# Fitting a nanobody to Hsp15

How can one protein surface satisfy charged and greasy neighbours at once? This site on Hsp15, a ribosome-associated heat shock protein from Sphingomonas, spans a loop, a short helix and a strand. Acidic and basic side chains sit among prolines and alanines, so a binder must cover nonpolar patches without stranding polar groups. The structures and binding effects described here are model predictions, and experiments might show something different.

Target sequence: MAEATMRLDRFLWFARLAKTRTVAQELAATGRLRCDGRLVEKAAAAIRVGNVLTFAAHGRVRTVRVDALPPRRGPAPEARACYTDLTVGTEAPQVANVSQQDPID

Starting binder, a 114-residue nanobody: QVQLVETGGGLVQPGGSLRLSCTASGFTFSDAVMTWYRQAPGKQRELVAVIKPRSGKTNYTDSVRGRFTISRDNTKNMVYLQMNSLKPEDTAVYYCNVITSDSWGQGTQVTVSS

The two are predicted to dock like this:
Amino acid sequence: MAEATMRLDRFLWFARLAKTRTVAQELAATGRLRCDGRLVEKAAAAIRVGNVLTFAAHGRVRTVRVDALPPRRGPAPEARACYTDLTVGTEAPQVANVSQQDPID
Amino acid sequence: QVQLVETGGGLVQPGGSLRLSCTASGFTFSDAVMTWYRQAPGKQRELVAVIKPRSGKTNYTDSVRGRFTISRDNTKNMVYLQMNSLKPEDTAVYYCNVITSDSWGQGTQVTVSS
């Protein structure tokens, strides 16, 4: 059974993890993002629900788990529902442990 | 294919309450982020509420926060919208959806009028 996927750069832009399409493409293409621990070097890399994305943006490291693949760049509450923020440390909790469920949700 | 059937709309006075229901099929409901949207005459469809599948975490547009509650029942593949303290500006056709779909059901009309 084929699971639904979408382009990484499109996900970053639609889920409002990048403020512009250009930033989303740069994050996905320039070796600054890991998906499930593996470095991603293509903007068109396919991602799916359950993938964990780790990337640095604006001097911060973010870790998010994909919860849904949005069909558009929707309103902020809808966009934020597409992922769970697992970030820990200086800005937010780090991924990894027990609560890989959505503790903040 | 995604199918969404909304029910529970009606005519109600300001300050009143309604509970909307949505029956969903054509996708794995227990993994889905579910939403309610509404569209008033002459306006664009707008988000009302969203609920995540596993955590059940919710979020709302500011105009309904504290008055509306989204909930889900994964055993029945249903999502609900409890609407309290209704105002005339809540008058709209209400639609449920799964976040991944751009196809819409017929919706259910809610009219708040004295």
């Amino acid at each position: 059974m084929a699971e639904a996927t979408m382009r990484l750069d499109r996900f970053l832009w639609f889920a409002r993890l990048a403020k512009t399409r250009t930033v989303a493409q740069e994050l996905a293409a320039t070796g600054r993002l890991r998906c499930d621990g593996r470095l991603v070097e293509k903007a068109a890399a396919a991602i799916r629900v359950g993938n964990v994305l780790t990337f640095a943006a604006h001097g911060r490291v973010r870790t998010v788990r994909v919860d849904a693949l949005p069909p558009r760049r929707g309103p902020a509450p809808e966009a934020r529902a597409c992922y769970t923020d697992l970030t820990v440390g200086t800005e937010a909790p780090q991924v990894a442990n027990v609560s890989q469920q959505d503790p903040i949700d | 294919q995604v199918q969404l059937v909304e029910t529970g709309g009606g005519l109600v006075q300001p300050g009143g309450s309604l509970r909307l229901s949505c029956t969903a099929s054509g996708f794995t409901f227990s993994d889905a982020v579910m939403t309610w949207y509404r569209q008033a005459p002459g306006k664009q469809r707008e988000l009302v509420a969203v609920i995540k599948p596993r955590s059940g975490k919710t979020n709302y547009t500011d105009s309904v926060r504290g008055r509306f509650t989204i909930s889900r029942d994964n055993t029945k593949n249903m999502v609900y919208l409890q609407m309290n303290s209704l105002k005339p500006e809540d008058t709209a056709v209400y639609y449920c959806n799964v976040i991944t779909s751009d196809s819409w059901g017929q919706g259910t009309q809610v009219t708040v009028s004295s």

Numbering runs sequentially along each chain, with no antibody scheme. In the starting model, the binder's framework Y37 hydrogen-bonds to target R72 and E78, while its L47 lies against target P75, P77 and E78. Its CDR2 and CDR3 loops supply the other main contacts.

Every swap is in the binder, and target residues are labelled as such. Each variant is built on the best design so far and compared with it. Swaps carry forward only where stated.

## Variant 1

Does predicted binding survive D31→N, V50→I and T58→I intact? No, it weakens.

V50 in CDR2 rests against target A81, whereas D31 and T58 have no lasting target contact. Isoleucine may crowd position 50, but the variant cannot be placed reliably on the target, so the cause is uncertain.

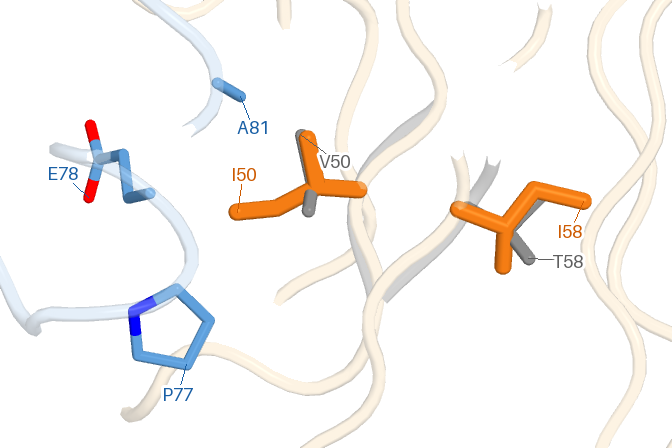
V50→I and T58→I, overlaid on the earlier pose with target P77, E78 and A81, with old side chains gray, new ones orange and target residues blue. These views use one predicted model apiece and draw its polar contacts as dashes; the text follows the consensus of the predictions, so the two can differ.

## Variant 2

Would adopting K52→I, I99→L and T100→S improve our predicted hit against the target? No, it would be a large setback.

K52 in CDR2 forms a salt bridge with target D67, touches target A81, and hydrogen-bonds to target T84 and the target Y83 backbone. Isoleucine can make none of those polar links, a plausible reason that no convincing pose emerges. CDR3 changes too, however: I99 had covered target E78 and C82, and T100 had grazed target L69 and P71.

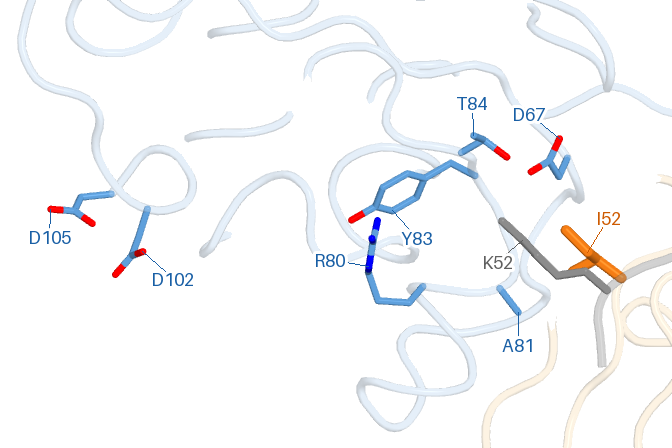
K52→I, with target D67, A81, Y83 and T84.

## Variant 3

K52→H, S55→R and T100→V would impair predicted recognition of the target. True? Yes, and severely.

Histidine is shorter than lysine and usually neutral, so it probably cannot maintain the bridge to target D67. Arginine also adds bulk where S55 met target D102, while position 100 had only glancing contacts. Without a dependable pose, these effects cannot be separated.

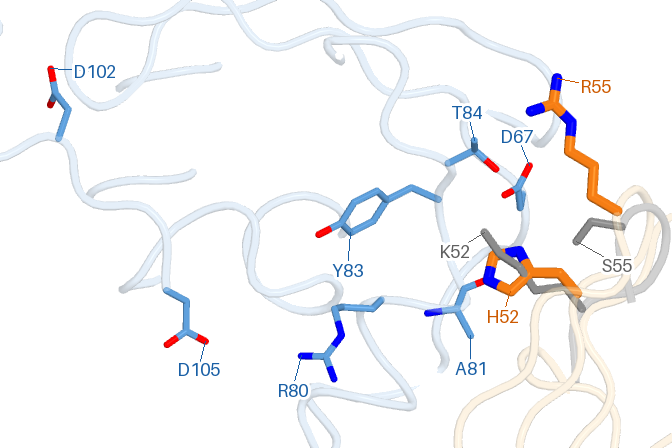
K52→H and S55→R, with target D67, Y83, T84 and D102.

## Variant 4

Does predicted binding survive S101→E and D102→N intact? Yes, and it improves.

In CDR3, S101 only brushed target R72, and E101 has no steady partner. The binder's D102 had none either, but neutral N102 settles against target P71. An amide may be easier than a carboxylate to place beside a proline ring, though neither swap is tested alone. Both carry forward.

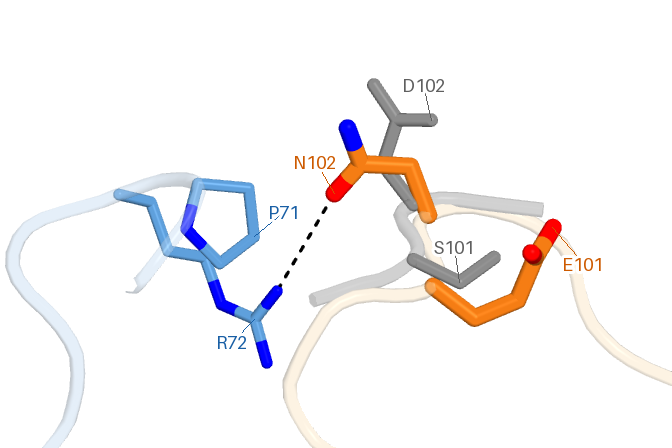
D102→N and S101→E, with target P71 and R72.

## Variant 5

Would adopting I99→M improve our predicted hit? No, it would be a major setback.

I99 lies against target E78. Methionine is also nonpolar, but longer, unbranched and more flexible. In this background the single swap leaves no trustworthy pose, so the contacts cannot explain the loss.

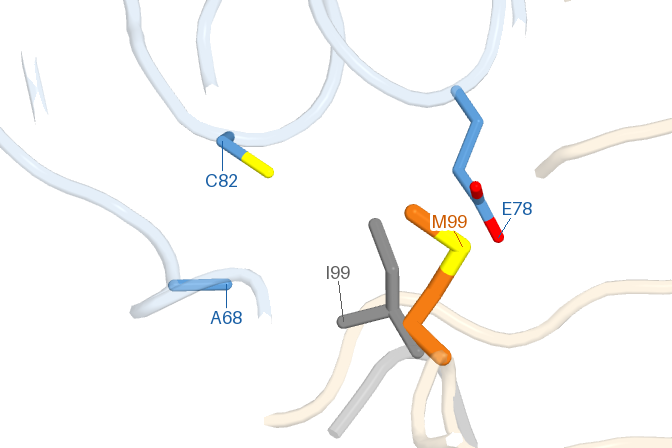
I99→M, overlaid on the earlier pose with target A68, E78 and C82.

## Variant 6

D31→N, V50→Q and T100→P would impair predicted recognition. True? Yes, greatly.

V50 now covers target P77 and A81, a nonpolar patch that offers little to a glutamine amide. Proline could also distort CDR3 where T100 skims target L69 and P71. D31 had no stable contact to lose. These remain possibilities, since the bound arrangement is unresolved.

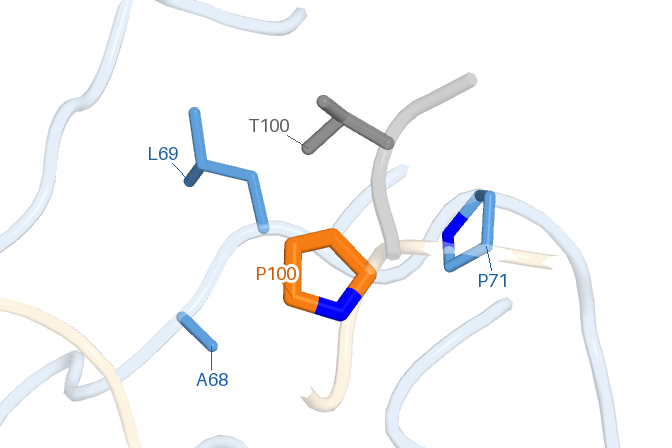
T100→P, with target A68, L69 and P71.

## Variant 7

Does predicted binding survive N59→D intact? Yes, and it strengthens.

N59 in CDR2 sits against target P77. Aspartate has almost the same shape, keeps that contact and adds a salt bridge to target R80 on the helix. As this is the only swap, the new charge pair is the likely reason for the gain. D59 carries forward.

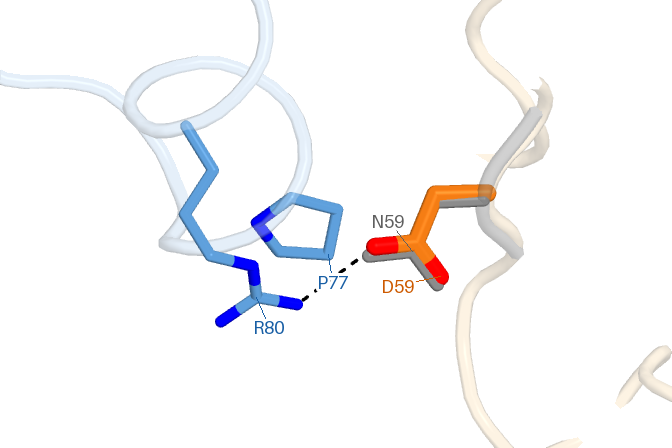
N59→D, with target P77 and R80.

## Variant 8

Would adopting K52→R and N102→D improve our predicted hit? No, it would set us far back.

R52 keeps the contact with target A81 and hydrogen-bonds to the backbone of target R80 and Y83, but loses lysine's links to target D67 and T84. Position 102 trades its contact with target P71 for a salt bridge to target R72. The broad arginine tip may fit poorly, although either swap could contribute. A new salt bridge does not guarantee a net gain.

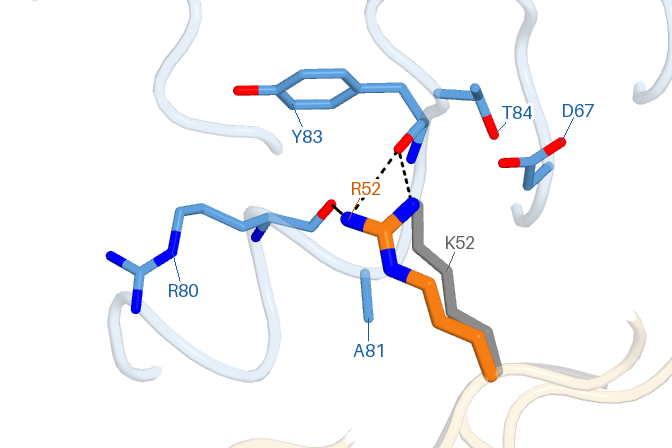
K52→R, with target D67, R80, A81, Y83 and T84.

## Variant 9

V33→L and I99→V would impair predicted recognition. True? Not true; recognition would improve.

In CDR1, V33 scarcely reached target A68 and A81, whereas the longer leucine presses against both. V99 keeps the contact with target E78 and adds target P71. The binder's R54 also gains a hydrogen bond to the target D67 backbone. Closer packing may explain the gain, though the credit cannot be divided. Both swaps carry forward.

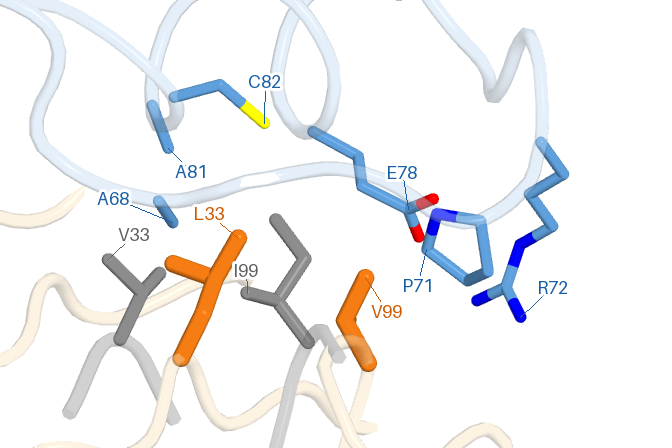
I99→V and V33→L, with target A68, P71, E78 and A81.

## Variant 10

Does predicted binding survive L33→V and T58→P intact? Yes, it stays about the same.

V33 keeps target A81 but lets go of target A68, and R54 loses its backbone hydrogen bond. Neither threonine nor proline at 58 engages the target steadily. The lost contacts appear to matter little here, unless proline compensates. The best design so far is unchanged.

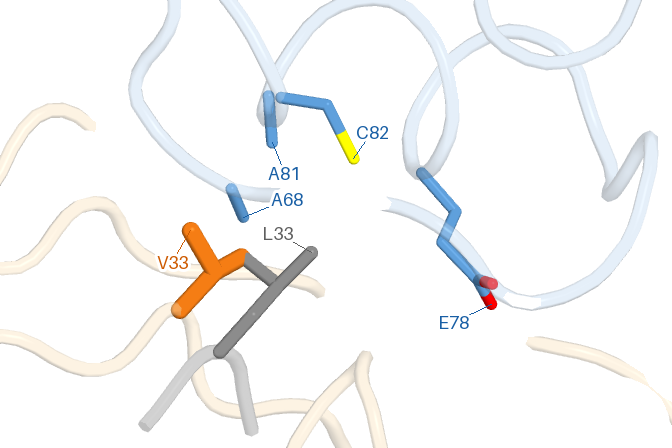
L33→V, with target A68 and A81.

## Variant 11

Would adopting D59→I and N102→D improve our predicted hit? No, it would be a large setback.

I59 touches target P77, R80 and A81 but cannot form aspartate's salt bridge, and V50 loses target P77. N102, which by now hydrogen-bonds to target R72, becomes an aspartate that bridges to it and touches target P71. Given variant 7, the missing charge at 59 is a likely cost, although N102→D features in variant 8's decline as well.

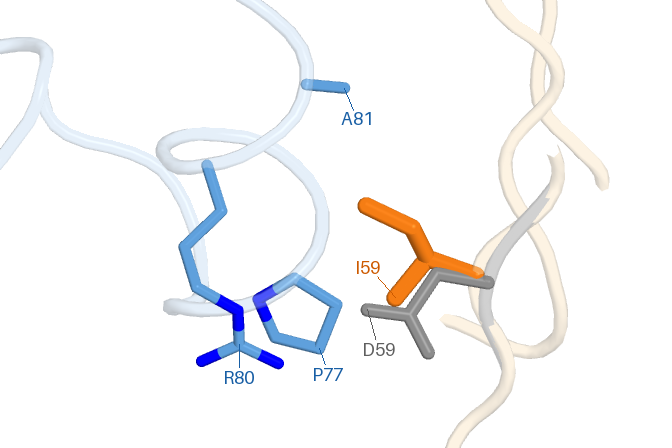
D59→I, with the old binder overlaid on the new pose beside target P77, R80 and A81.

## Variant 12

D59→L and N102→I would impair predicted recognition. True? Yes, sharply.

Both swaps replace a polar partner of a target arginine with hydrocarbon: D59 paired with target R80, and N102 with target R72. No credible pose is found, perhaps because those arginines would be covered without compensation.

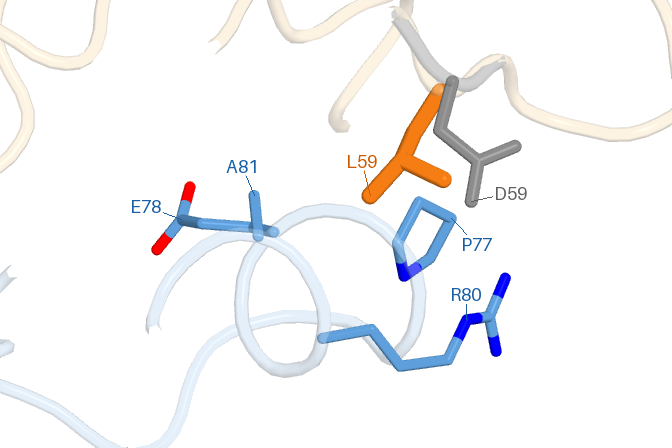
D59→L, overlaid on the earlier pose with target P77, R80 and A81.

## Variant 13

Does predicted binding survive L33→N, R54→K and N97→V intact? No, it weakens greatly.

N33 stays against target A81 and hydrogen-bonds to its backbone, but gives up target A68. K54 does not keep arginine's bond to the target D67 backbone, and V97 in CDR3 loses asparagine's bond to target R72. Variant 10 tolerates losing the first two contacts, which casts suspicion on V97 or on placing a polar group at 33.

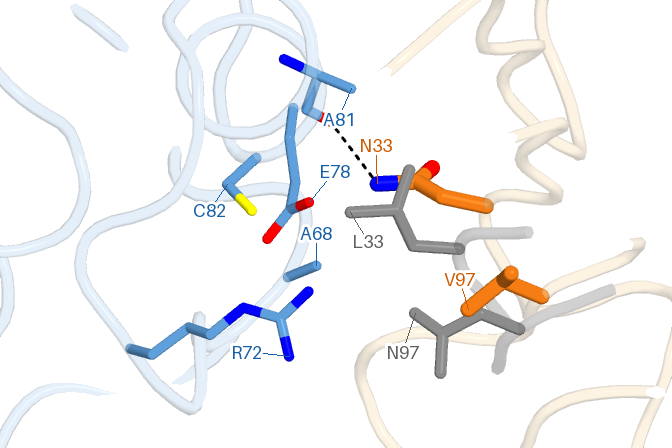
L33→N and N97→V, with target A68, R72 and A81.

## Variant 14

Would adopting L33→V, T58→P and V99→M improve our predicted hit? Yes, it would be an improvement.

V33 only grazes the target alanines that leucine covered, and position 58 still has no steady contact. M99 keeps valine's contacts with target P71 and E78 and extends to target P70 and C82, spanning loop and helix. The other two swaps are neutral together in variant 10, so methionine probably supplies the gain.

Methionine here fares badly in variant 5, whose sequence differs only in having T58 and N59. Its value evidently depends on the background, perhaps because D59 steadies the pose. All three swaps carry forward.

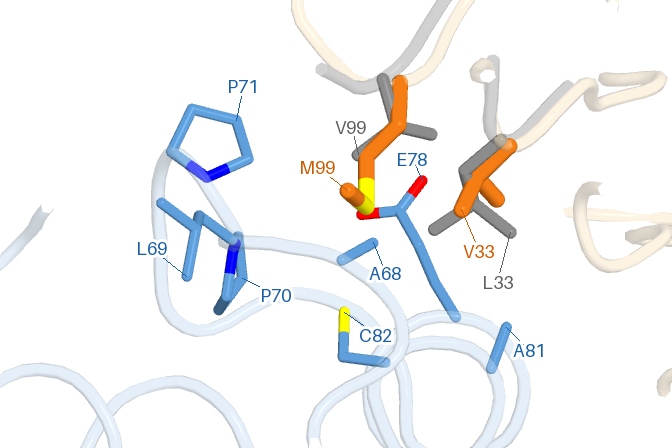
V99→M and L33→V, with target A68, P70, P71, E78, A81 and C82.

## Variant 15

K52→R and M99→N would impair predicted recognition. True? Yes, by a wide margin.

This time R52 keeps the bridge to target D67, along with target A81 and backbone bonds to target R80 and Y83, but again misses target T84. Short, polar N99 abandons methionine's broad contact and just skims target P71. These losses seem to outweigh closer contact between V33 and target A81, and relief of a like-charge approach between binder R65 and target R80.

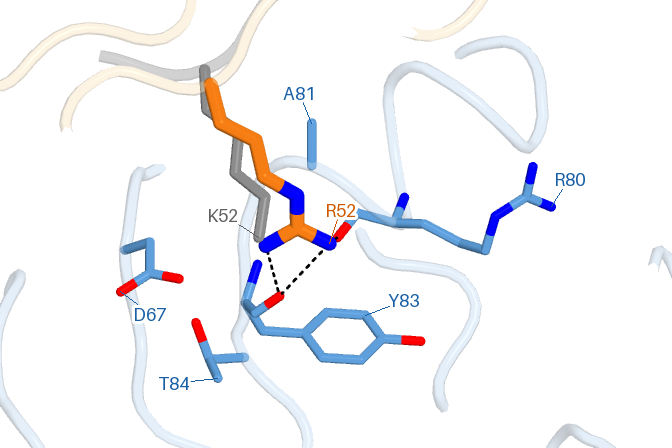
K52→R, with target D67, R80, A81, Y83 and T84.

## Variant 16

Does predicted binding survive V50→A, K52→Q and T100→A intact? No, it drops steeply.

V50 covered target P77, E78 and A81; alanine hardly reaches even the last. Q52 retains the hydrogen bonds to target Y83 and T84 and adds one to the target R80 backbone, but has no charge for target D67. Position 100 stays peripheral. New contacts from V33 to target A81 and P53 to target D67 apparently cannot offset the lost packing and charge.

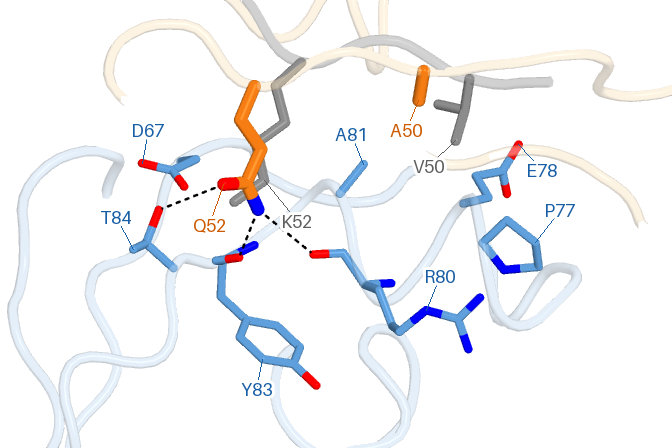
K52→Q and V50→A, with target D67, P77, E78, A81, Y83 and T84.

## Variant 17

Would adopting V50→I and R54→I improve our predicted hit? No, it would be a major setback.

I50 touches the same helix residues as valine. I54 loses the bond to the target D67 backbone and merely brushes target R65. Elsewhere, K52 gains a bond to the target R80 backbone, but M99 slips off target P70 and C82. The extra bulk at 50 may disturb the fit, though position 54 could also be responsible.

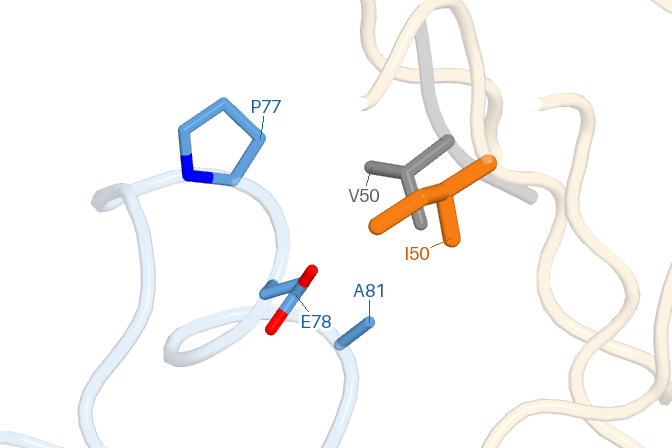
V50→I, with target P77, E78 and A81.

## Variant 18

V33→L and V50→Y would impair predicted recognition. True? Yes, it would suffer.

L33 covers target A68 and A81 again, but Y50 keeps only target A81 of valine's partners, and the pose shifts. Y37 loses its bond to target R72, L47 leaves target P75, and R54 exchanges its backbone bond for a like-charge approach to target R65. K52 does gain packing against target D67, and M99 against target A68. Since leucine is tolerated in variant 9, the bulky tyrosine is the likelier cause.

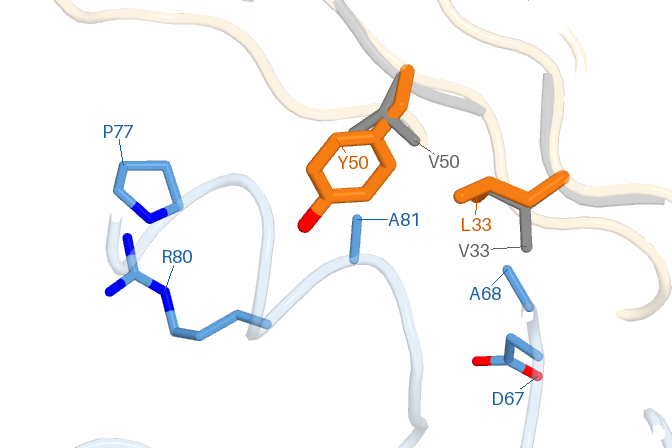
V50→Y and V33→L, with the old binder overlaid on the new pose beside target A68, P77 and A81.

## Variant 19

Does predicted binding survive T35→Y, K52→V and D59→P intact? No, it weakens drastically.

The swaps remove the charges paired with target D67 and R80, and put a large ring where T35 only grazed target E78. Any of them could explain why no reliable pose remains.

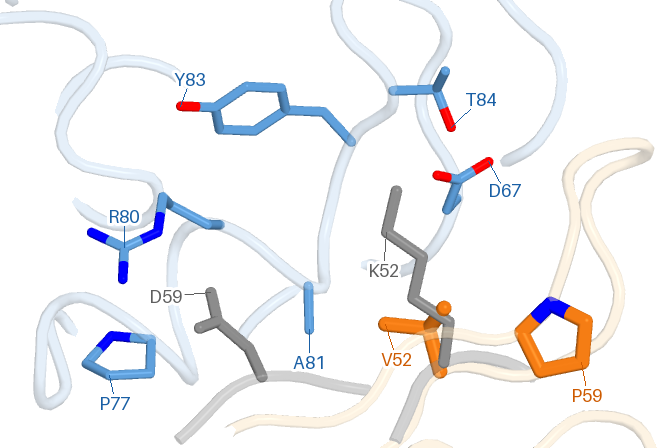
K52→V and D59→P, overlaid on the earlier pose with target D67, P77, R80 and T84.

## What this target wants from a binder

The best design overall is variant 14, which carries T58→P, N59→D, I99→M, S101→E and D102→N relative to the start. It is predicted to bind far better than the starting nanobody, with a confidently modelled interface.

Final sequence: QVQLVETGGGLVQPGGSLRLSCTASGFTFSDAVMTWYRQAPGKQRELVAVIKPRSGKPDYTDSVRGRFTISRDNTKNMVYLQMNSLKPEDTAVYYCNVMTENSWGQGTQVTVSS

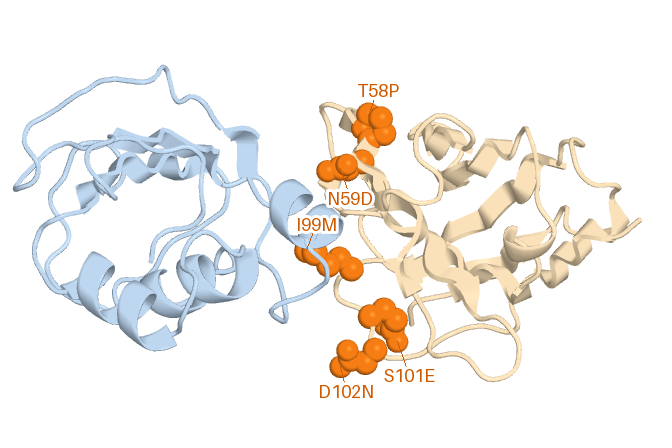
The whole final complex, with the target pale blue, the binder pale orange and side chains that differ from the start as orange spheres.

The predictions favor two charge pairs in CDR2. Lysine at 52 meets target D67 while also bonding to target Y83 and T84. Every variant replacing it fares far worse, even with arginine, although all carry other swaps. Aspartate at 59 pairs with target R80, and is the only swap shown to help entirely by itself.

For packing, the predictions favor a compact valine at 50 against target P77, E78 and A81. Position 99 suits a nonpolar side chain, with methionine reaching target P70, P71, E78 and C82 in the design that has P58 and D59. Valine or leucine serves at 33. Framework Y37 and L47 hold target R72 and the helix approach, and R54 bonds to the target D67 backbone, though none is tested alone. Asparagine is the favored choice at 102, with less direct evidence.

The predictions argue against resizing position 50, making 33 or 99 polar, and replacing the partners of target charges with hydrocarbon. They also suggest judging each swap in its background, because a residue that hurts one design can help a close relative.